User: The target is a bacterial DUF4242 domain-containing protein, with this sequence: MPRYVVERDLPDAGKLSSSDLQGISQKSCDVLEQLGPKVQWVESYVTDDKVYCVYISPDETLIRKHAELGEFPVTSIKEVKTIIDPTTAE

The starting nanobody, numbered sequentially along the chain, is: DVQLQASGGGSVQAGGSLRLSCVASQNVSSFSSVGWYRQVPGSQRERVALILAGLPFLAGSVEGRFTISRDNAKNSIYLQMNNLKPEDSAVYYCRAFDSYDYWGQGTQVTVSS

This is the structural model for those sequences.
């Protein structure tokens, strides 16, 4: 099943507290429960002013619906074509 | 071009209340986040309150005393400030973001002991 990386512009994202992030994460989980098991949130990388979220989904449509229902900003959605790591060099 | 106009500041005794308003020139539901920041002279702006993902988030120093809300019908963002303290004295700025970062011109809040 395809993976997607979602880029979100969010000023001061790096200044969100643990409790802020817990609340946002709970909202994301609640929306995923509404959408069903085909879309899975893997993890998100929170930087100073951007958040990069990784999903497994059959297509981009469910990822956009998740963002719409959760009111999450979307700057771009990119399908992951391959994954590399140090073992790829071997 | 988005315009944000903040109002509702003023002078109040400690323990008092004020309600700040920020009127947007476009539909406030179109912003991915909206919030209130404050600044005292010589310091950086600090976040006071934020609405993100439809959820309110408050700075620890104001939690339990301030409430942020949004009224989509009036294109307005509000900050209800209760039990005000002298350390709450600052210029308060509303902020909105949708792909661009927008700031209001600010409204002064002065809390005397």
């Amino acid at each position: 099943m395809p993976r997607y990386v979602v880029e979100r512009d969010l000023p001061d994202a790096g200044k969100l507290s643990s409790s802020d992030l817990q609340g946002i994460s709970q909202k994301s989980c609640d929306v995923l429960e509404q959408l069903g098991p085909k879309v899975q949130w893997v993890e998100s990388y929170v930087t100073d002013d951007k958040v990069y979220c990784v999903y497994i989904s059959p297509d981009e449509t469910l990822i956009r619906k998740h963002a719409e229902l959760g009111e999450f900003p979307v700057t771009s959605i990119k399908e992951v074509k391959t994954i590399i790591d140090p073992t790829t060099a071997e | 071009d988005v315009q944000l106009q903040a109002s509702g500041g003023g002078s109040v005794q400690a323990g008092g209340s004020l309600r700040l308003s920020c009127v947007a020139s476009q539909n406030v539901s179109s912003f991915s986040s909206v919030g209130w920041y404050r600044q005292v002279p010589g310091s950086q702006r600090e976040r006071v309150a934020l609405i993100l993902a439809g959820l309110p988030f408050l700075a620890g120093s104001v939690e339990g005393r301030f409430t942020i809300s949004r009224d989509n019908a009036k294109n307005s963002i509000y900050l209800q400030m209760n039990n005000l303290k002298p350390e709450d004295s600052a210029v308060y700025y509303c902020r909105a973001f949708d792909s661009y970062d927008y700031w209001g011109q600010g409204t002064q809040v002065t809390v005397s002991s």

Advisor: All structures and binding effects discussed here come from computation, not measurement.

User: What happens with Ala53→Lys and Phe57→Asn in the binder's CDR2?

Advisor: Predicted affinity falls sharply. In the starting design, Ala53 lies against target Phe72 and hydrogen-bonds through its backbone to target Lys27, while Phe57 covers target Asp20 and Ile24. This candidate has no reliable binding arrangement. A positive charge near Lys27 and the loss of a nonpolar ring could both contribute.

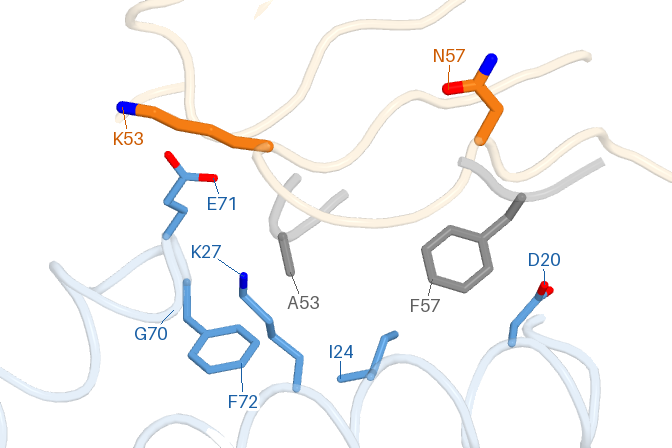
Ala53→Lys and Phe57→Asn near target Asp20, Ile24, Lys27 and Phe72, with old side chains gray, new ones orange and target residues blue. Here and below, any dashes link polar atoms that lie close in one sampled model; the discussion ignores those that don't recur across predictions.

User: And Ala53→Asn with Phe57→Arg?

Advisor: This pair also scores far below the parent, the best design so far, and its placement is uncertain. Arginine might in principle pair with target Asp20, but both mutations put polar groups where nonpolar side chains meet the target.

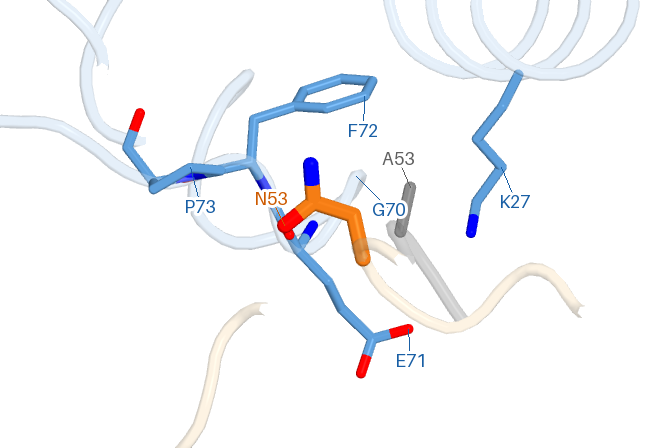
Ala53→Asn, laid onto the parent's pose, near target Lys27, Glu71 and Phe72.

User: What about Ala53→Gly with Arg95→Gln in CDR3?

Advisor: These are expected to reduce affinity greatly, and no dependable pose emerges. Glycine removes the methyl group beside target Phe72, and neutral glutamine cannot reproduce Arg95's salt bridge to target Asp12. Their effects can't be separated.

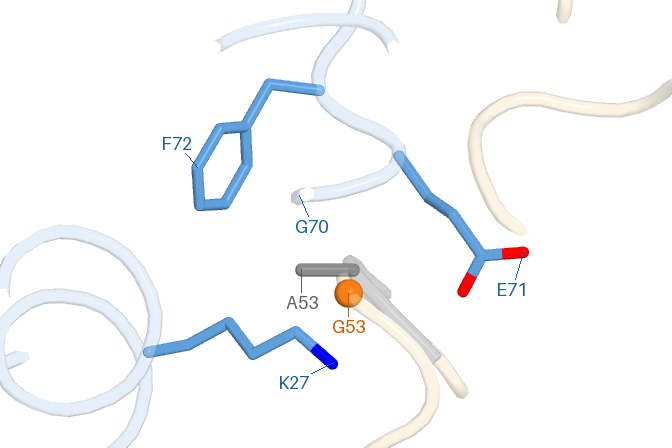
Ala53→Gly near target Lys27, Glu71 and Phe72.

User: How do Ala53→Asn, Leu55→Thr and Phe97→Lys fare together?

Advisor: The candidate scores far below the parent, with its position unresolved. In the parent, Leu55 of CDR2 rests against target Lys27, and Phe97 of CDR3 against target Asp9 and Pro11. All three replacements are more polar, so lost nonpolar contact is a plausible cause.

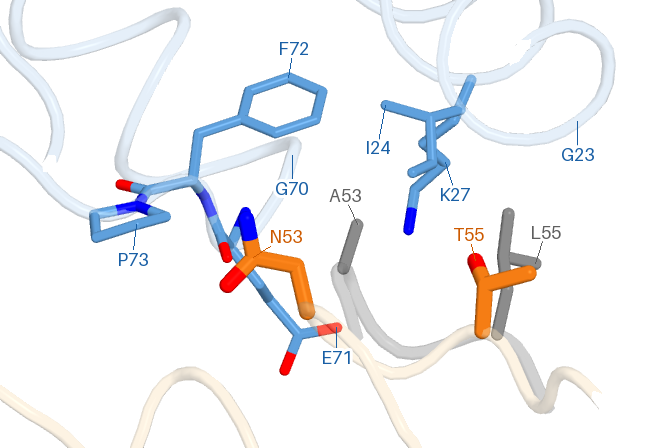
Ala53→Asn and Leu55→Thr, laid onto the parent's pose, near target Ile24, Lys27 and Phe72.

User: What do Ser32→Asn in CDR1 and Tyr100→Asn in CDR3 do?

Advisor: Predicted affinity rises, and this candidate becomes the parent. Like serine, Asn32 touches target Pro73, but the longer polar residue also hydrogen-bonds to the backbone of target Asp9. Position 100 has no persistent target contact before or after. The new bond may help, though neither mutation is tested alone.

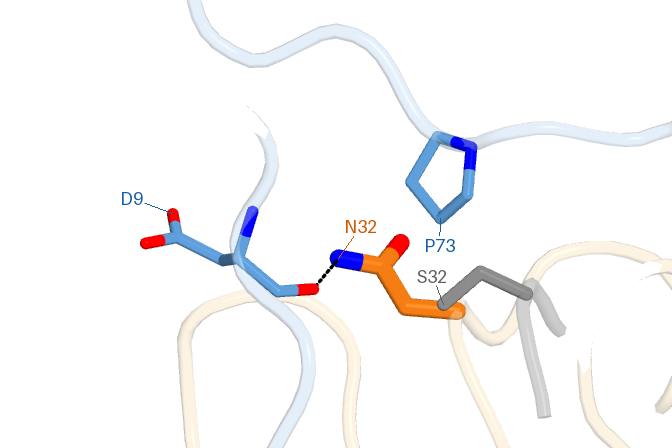
Ser32→Asn beside target Asp9 and Pro73.

User: And Phe57→Leu alone?

Advisor: It is expected to enhance affinity and is carried forward. Phenylalanine contacts target Asp20 and Ile24, whereas leucine keeps only Asp20, and the binder's Leu55 gains contact with target Gly23. A smaller side chain that is still nonpolar may let CDR2 settle better against this helix.

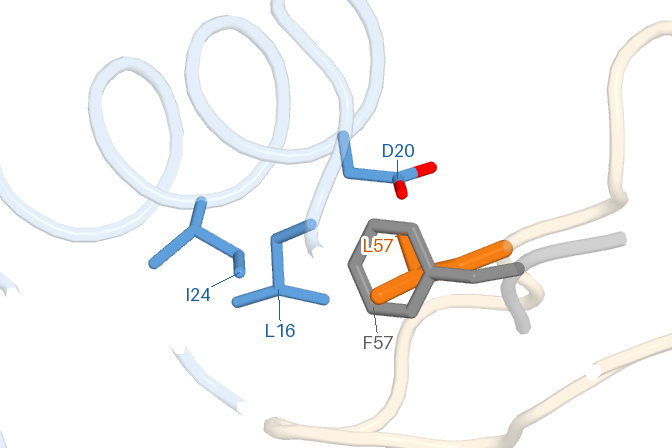
Phe57→Leu near target Leu16, Asp20 and Ile24.

User: What about Asn32→Asp with Ala53→Arg?

Advisor: Predicted affinity drops steeply, and the complex can't be modelled with confidence. Both mutations add charge at close contacts: position 32 adjoins target Pro73, and position 53 adjoins target Phe72. Arginine also brings considerable bulk and a like charge near target Lys27.

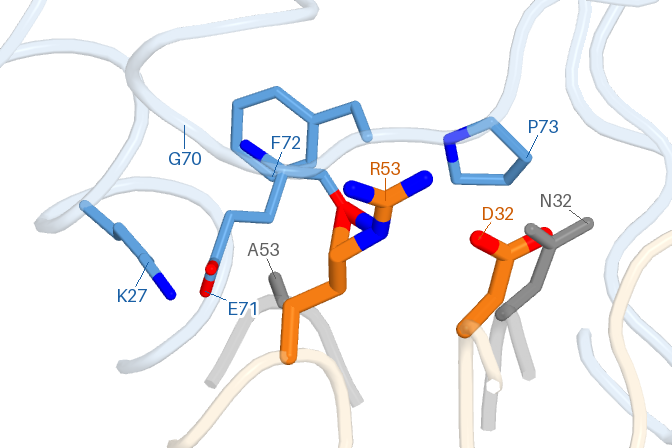
Ala53→Arg and Asn32→Asp near target Lys27, Glu71, Phe72 and Pro73.

User: Does Ser99→Arg in CDR3 change anything?

Advisor: The candidate scores about level with the parent, which stays. Neither serine nor arginine makes lasting contact with the target, so the added charge apparently finds no partner.

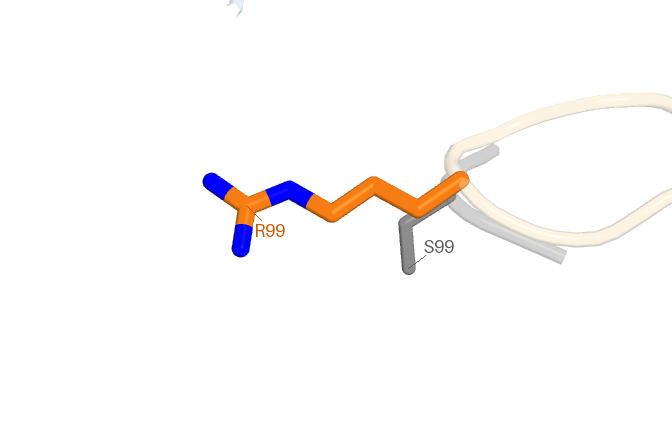
Ser99→Arg, with no target residue close enough to be drawn.

User: And Phe97→Asp?

Advisor: Predicted affinity is essentially unchanged, so the parent stays. The ring's contacts with target Asp9 and Pro11 disappear, Asp97 only grazes target Pro73, and the binder shifts. Its Arg95 loses the salt bridge to target Asp12, and its Leu52 leaves target Leu10. Meanwhile, binder Asn32 reaches target Phe72, and framework Tyr37 meets target Pro11 and hydrogen-bonds to its backbone. These gains seem to offset the losses.

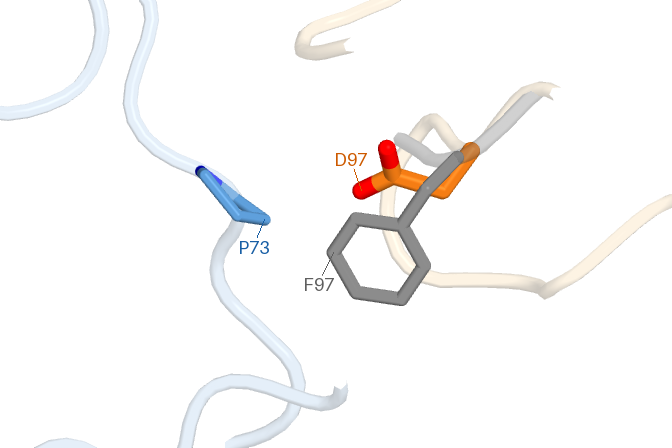
Phe97→Asp near target Pro73, with the old binder laid onto the new pose.

User: How about Asn32→Leu with Leu57→Val?

Advisor: Together they are expected to reduce affinity substantially, and no convincing pose is found. Leucine removes the polar side chain beside target Pro73, while the shorter, branched valine may fit less well over target Asp20. Either could be responsible.

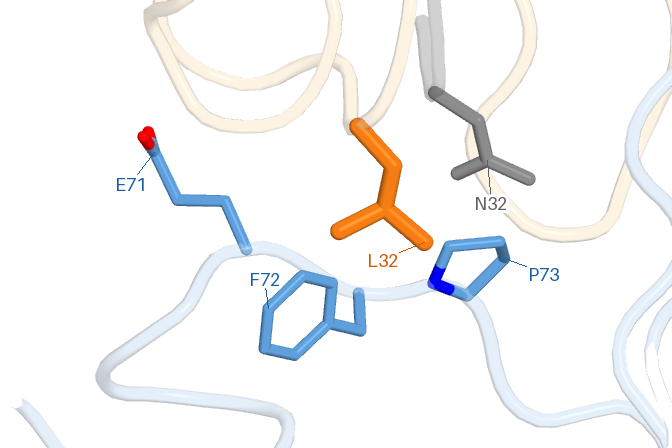
Asn32→Leu near target Glu71, Phe72 and Pro73.

User: What comes of Ala53→Gly, Leu55→Pro and Phe97→Ile?

Advisor: The candidate scores far below the parent and has no well-defined pose. The parent's Leu55 lies along target Gly23, Ile24 and Lys27. Proline there, with a flexible glycine nearby, could reshape CDR2, while isoleucine removes the flat ring against target Asp9 and Pro11.

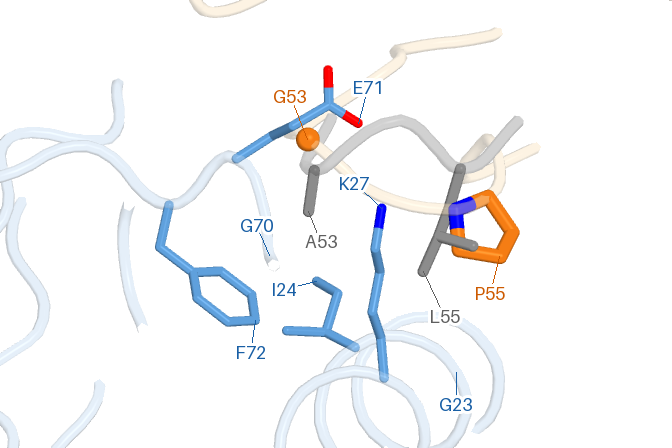
Ala53→Gly and Leu55→Pro, laid onto the parent's pose, near target Gly23, Ile24, Lys27 and Phe72.

User: And Gly54→Arg, Leu57→Glu and Phe97→Leu?

Advisor: Predicted affinity falls a long way, with the binding geometry left uncertain. The parent's Gly54 brushes target Lys27 and Glu71, where arginine may not fit. Glutamate at 57 would bring negative charge toward target Asp20, and leucine alters the surface facing target Asp9 and Pro11. No single cause is isolated.

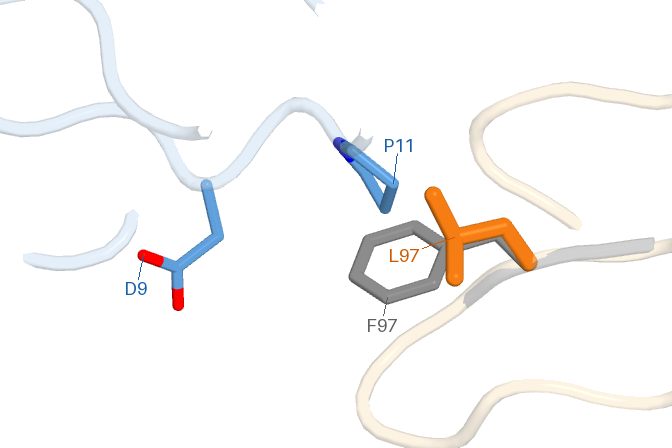
Phe97→Leu, laid onto the parent's pose, beside target Asp9 and Pro11.

User: What about Val34→Leu in CDR1 together with Ser99→Arg?

Advisor: This candidate scores above the parent and replaces it. Position 34 has no consistent target contact with either residue, and Arg99 only skims target Thr75, so contacts explain little. Since Ser99→Arg alone is neutral in the same parent, Leu34 probably matters, by itself or with the arginine, perhaps through the nanobody's internal packing.

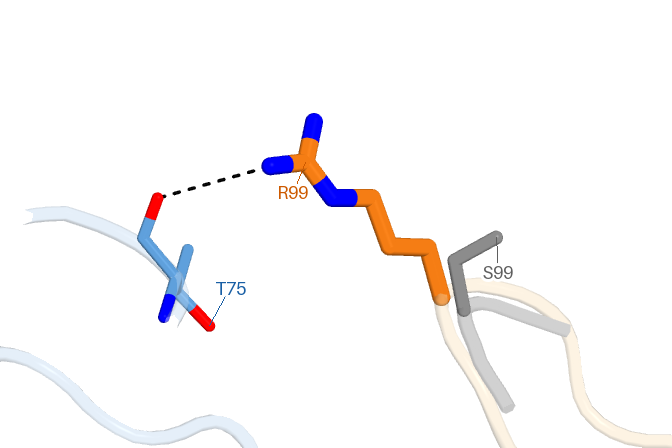
Ser99→Arg near target Thr75.

User: How do Ala53→Phe and Phe97→Asp do?

Advisor: They are expected to reduce affinity severely, and the binder can't be placed reliably. Asp97 gives up the ring against target Asp9 and Pro11, but it is tolerated alone in an earlier parent. That points toward Phe53, which may be too large for alanine's place beside target Phe72.

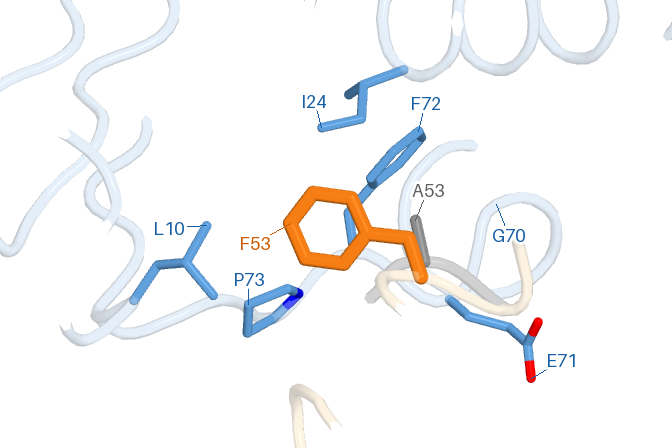
Ala53→Phe near target Leu10, Ile24, Glu71 and Phe72.

User: And Ser33→Glu, Leu52→Ala and Arg99→Gln?

Advisor: Predicted affinity falls markedly. In CDR2, Leu52 nestles against target Leu10, Leu16 and Ile24, whereas alanine hardly reaches Leu10. In CDR1, Glu33 makes fuller contact with target Pro11 than serine does, and in CDR3, Gln99 loses the faint touch on target Thr75. Uncovering the hydrophobic patch is the likeliest cost, though glutamate near acidic target residues may add to it.

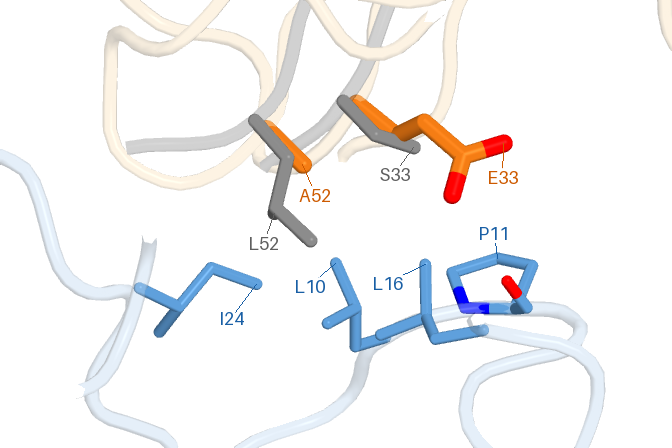
Leu52→Ala and Ser33→Glu near target Leu10, Pro11, Leu16 and Ile24.

User: What happens with Leu55→Tyr and Phe97→Tyr?

Advisor: The pair scores far below the parent, without a trustworthy pose. Tyrosine at 55 may be too bulky to follow target Gly23, Ile24 and Lys27 as leucine does. At 97 it adds a hydroxyl to the ring beside target Asp9 and Pro11, a smaller change that can't be ruled out.

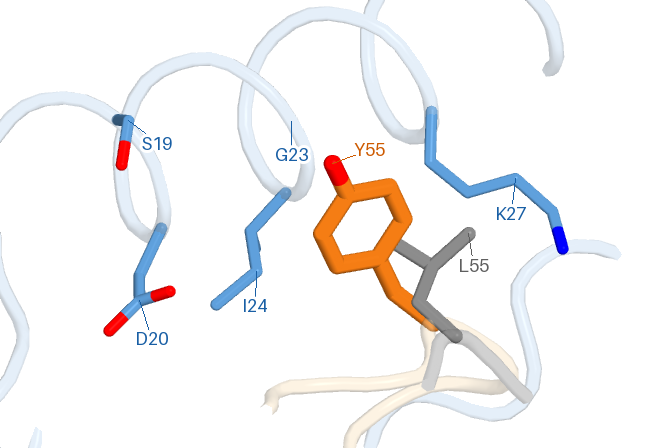
Leu55→Tyr near target Asp20, Gly23, Ile24 and Lys27.

User: What about Asn32→Ser, Pro56→Ser and Arg99→Lys?

Advisor: These are expected to enhance affinity, and the candidate becomes the parent. The restored Ser32 keeps target Pro73 but loses the hydrogen bond to target Asp9, so that bond appears dispensable. Position 56 stays clear of the target, and Lys99 no longer grazes target Thr75. Binder Leu57 gains target Ile24, while binder Leu52 and Leu55 lose target Leu16 and Lys27, respectively. Removing proline may relax CDR2, but the contacts don't clearly explain the gain.

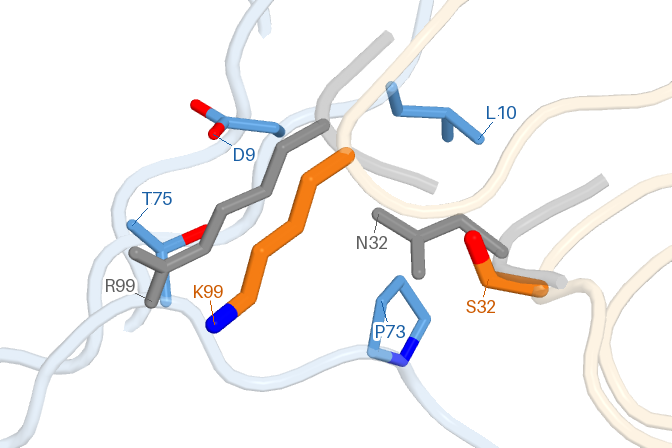
Asn32→Ser and Arg99→Lys near target Asp9, Pro73 and Thr75.

User: And Leu57→Val with Phe97→Trp?

Advisor: Predicted affinity drops considerably. Valine keeps target Asp20 but loses target Ile24, and tryptophan meets target Asp9 and Pro11 just as phenylalanine does. Valine's shorter reach may contribute, although Leu57 also lacks the Ile24 contact in an earlier parent. The larger ring could equally be a poor fit.

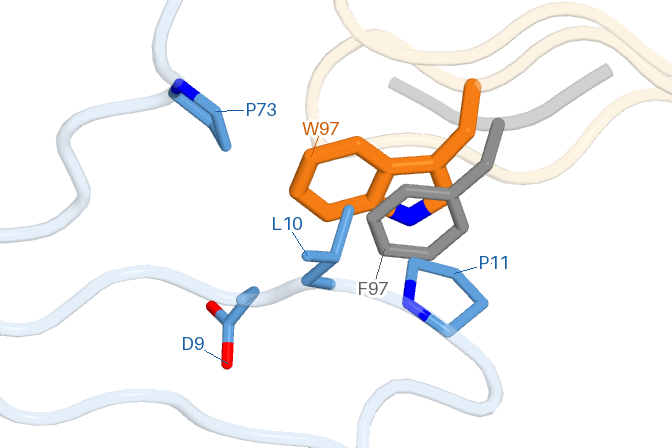
Phe97→Trp near target Asp9, Leu10, Pro11 and Pro73.

User: What does Ala53→Ile do alone?

Advisor: It scores far below the parent. Isoleucine retains the backbone hydrogen bond to target Lys27 and the contact with target Phe72, and it also presses against target Ile24, Lys27 and Glu71. Binder Leu55 regains Lys27, but binder Gly54 loses its backbone hydrogen bond to Glu71, and binder Leu57 loses Ile24. The extra bulk seems to wedge the loop out of position, so added contact need not mean a better fit.

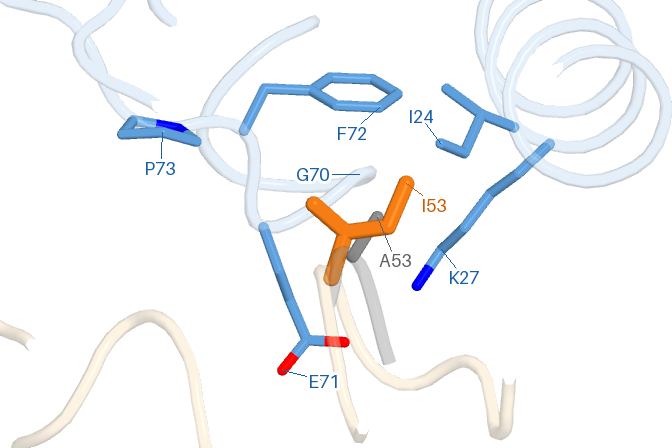
Ala53→Ile among target Ile24, Lys27, Glu71 and Phe72.

User: Which design is best overall?

Advisor: It is the parent established by Asn32→Ser, Pro56→Ser and Arg99→Lys. Relative to the start, it carries Val34→Leu, Pro56→Ser, Phe57→Leu, Ser99→Lys and Tyr100→Asn. Its predicted affinity is far higher, and its interface is modelled with confidence.

Its sequence is: DVQLQASGGGSVQAGGSLRLSCVASQNVSSFSSLGWYRQVPGSQRERVALILAGLSLLAGSVEGRFTISRDNAKNSIYLQMNNLKPEDSAVYYCRAFDKNDYWGQGTQVTVSS

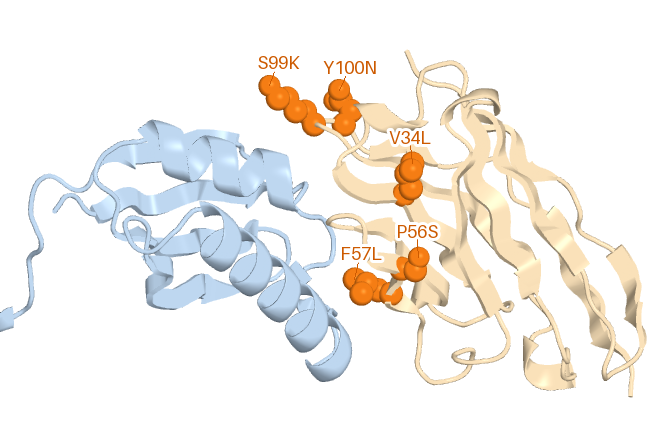
The final complex, with the target pale blue, the binder pale orange and the side chains that differ from the start as orange spheres.

User: What does this target want from a binder?

Advisor: The predictions favor a compact, largely nonpolar CDR2. Leu52 meets target Leu10, Leu55 lies along target Gly23 and Ile24, and Leu57, preferred over phenylalanine, covers target Asp20 and Ile24. Small Ala53 sits against target Phe72, and the backbones of Ala53 and Gly54 hydrogen-bond to target Lys27 and Glu71, respectively.

Around this loop, the favored design answers acidic residues with arginines: framework Arg47 and Arg70 pair with target Asp20 and Glu71, and Arg95 pairs with target Asp12, which also hydrogen-bonds to binder Tyr37. Serine or asparagine suits position 32 beside target Pro73. Phe97 covers target Asp9 and Pro11, although aspartate is tolerated there with a shifted pose. Positions 34, 56, 99 and 100 make little or no contact, yet they change in improved candidates and are worth exploring.

Above all, the predictions argue against replacing Ala53: every candidate that does so scores far lower, though only isoleucine is tested alone. On the less direct evidence of combined mutations, they also disfavor shrinking Leu52, replacing Leu55, and putting valine or a polar or charged side chain at position 57.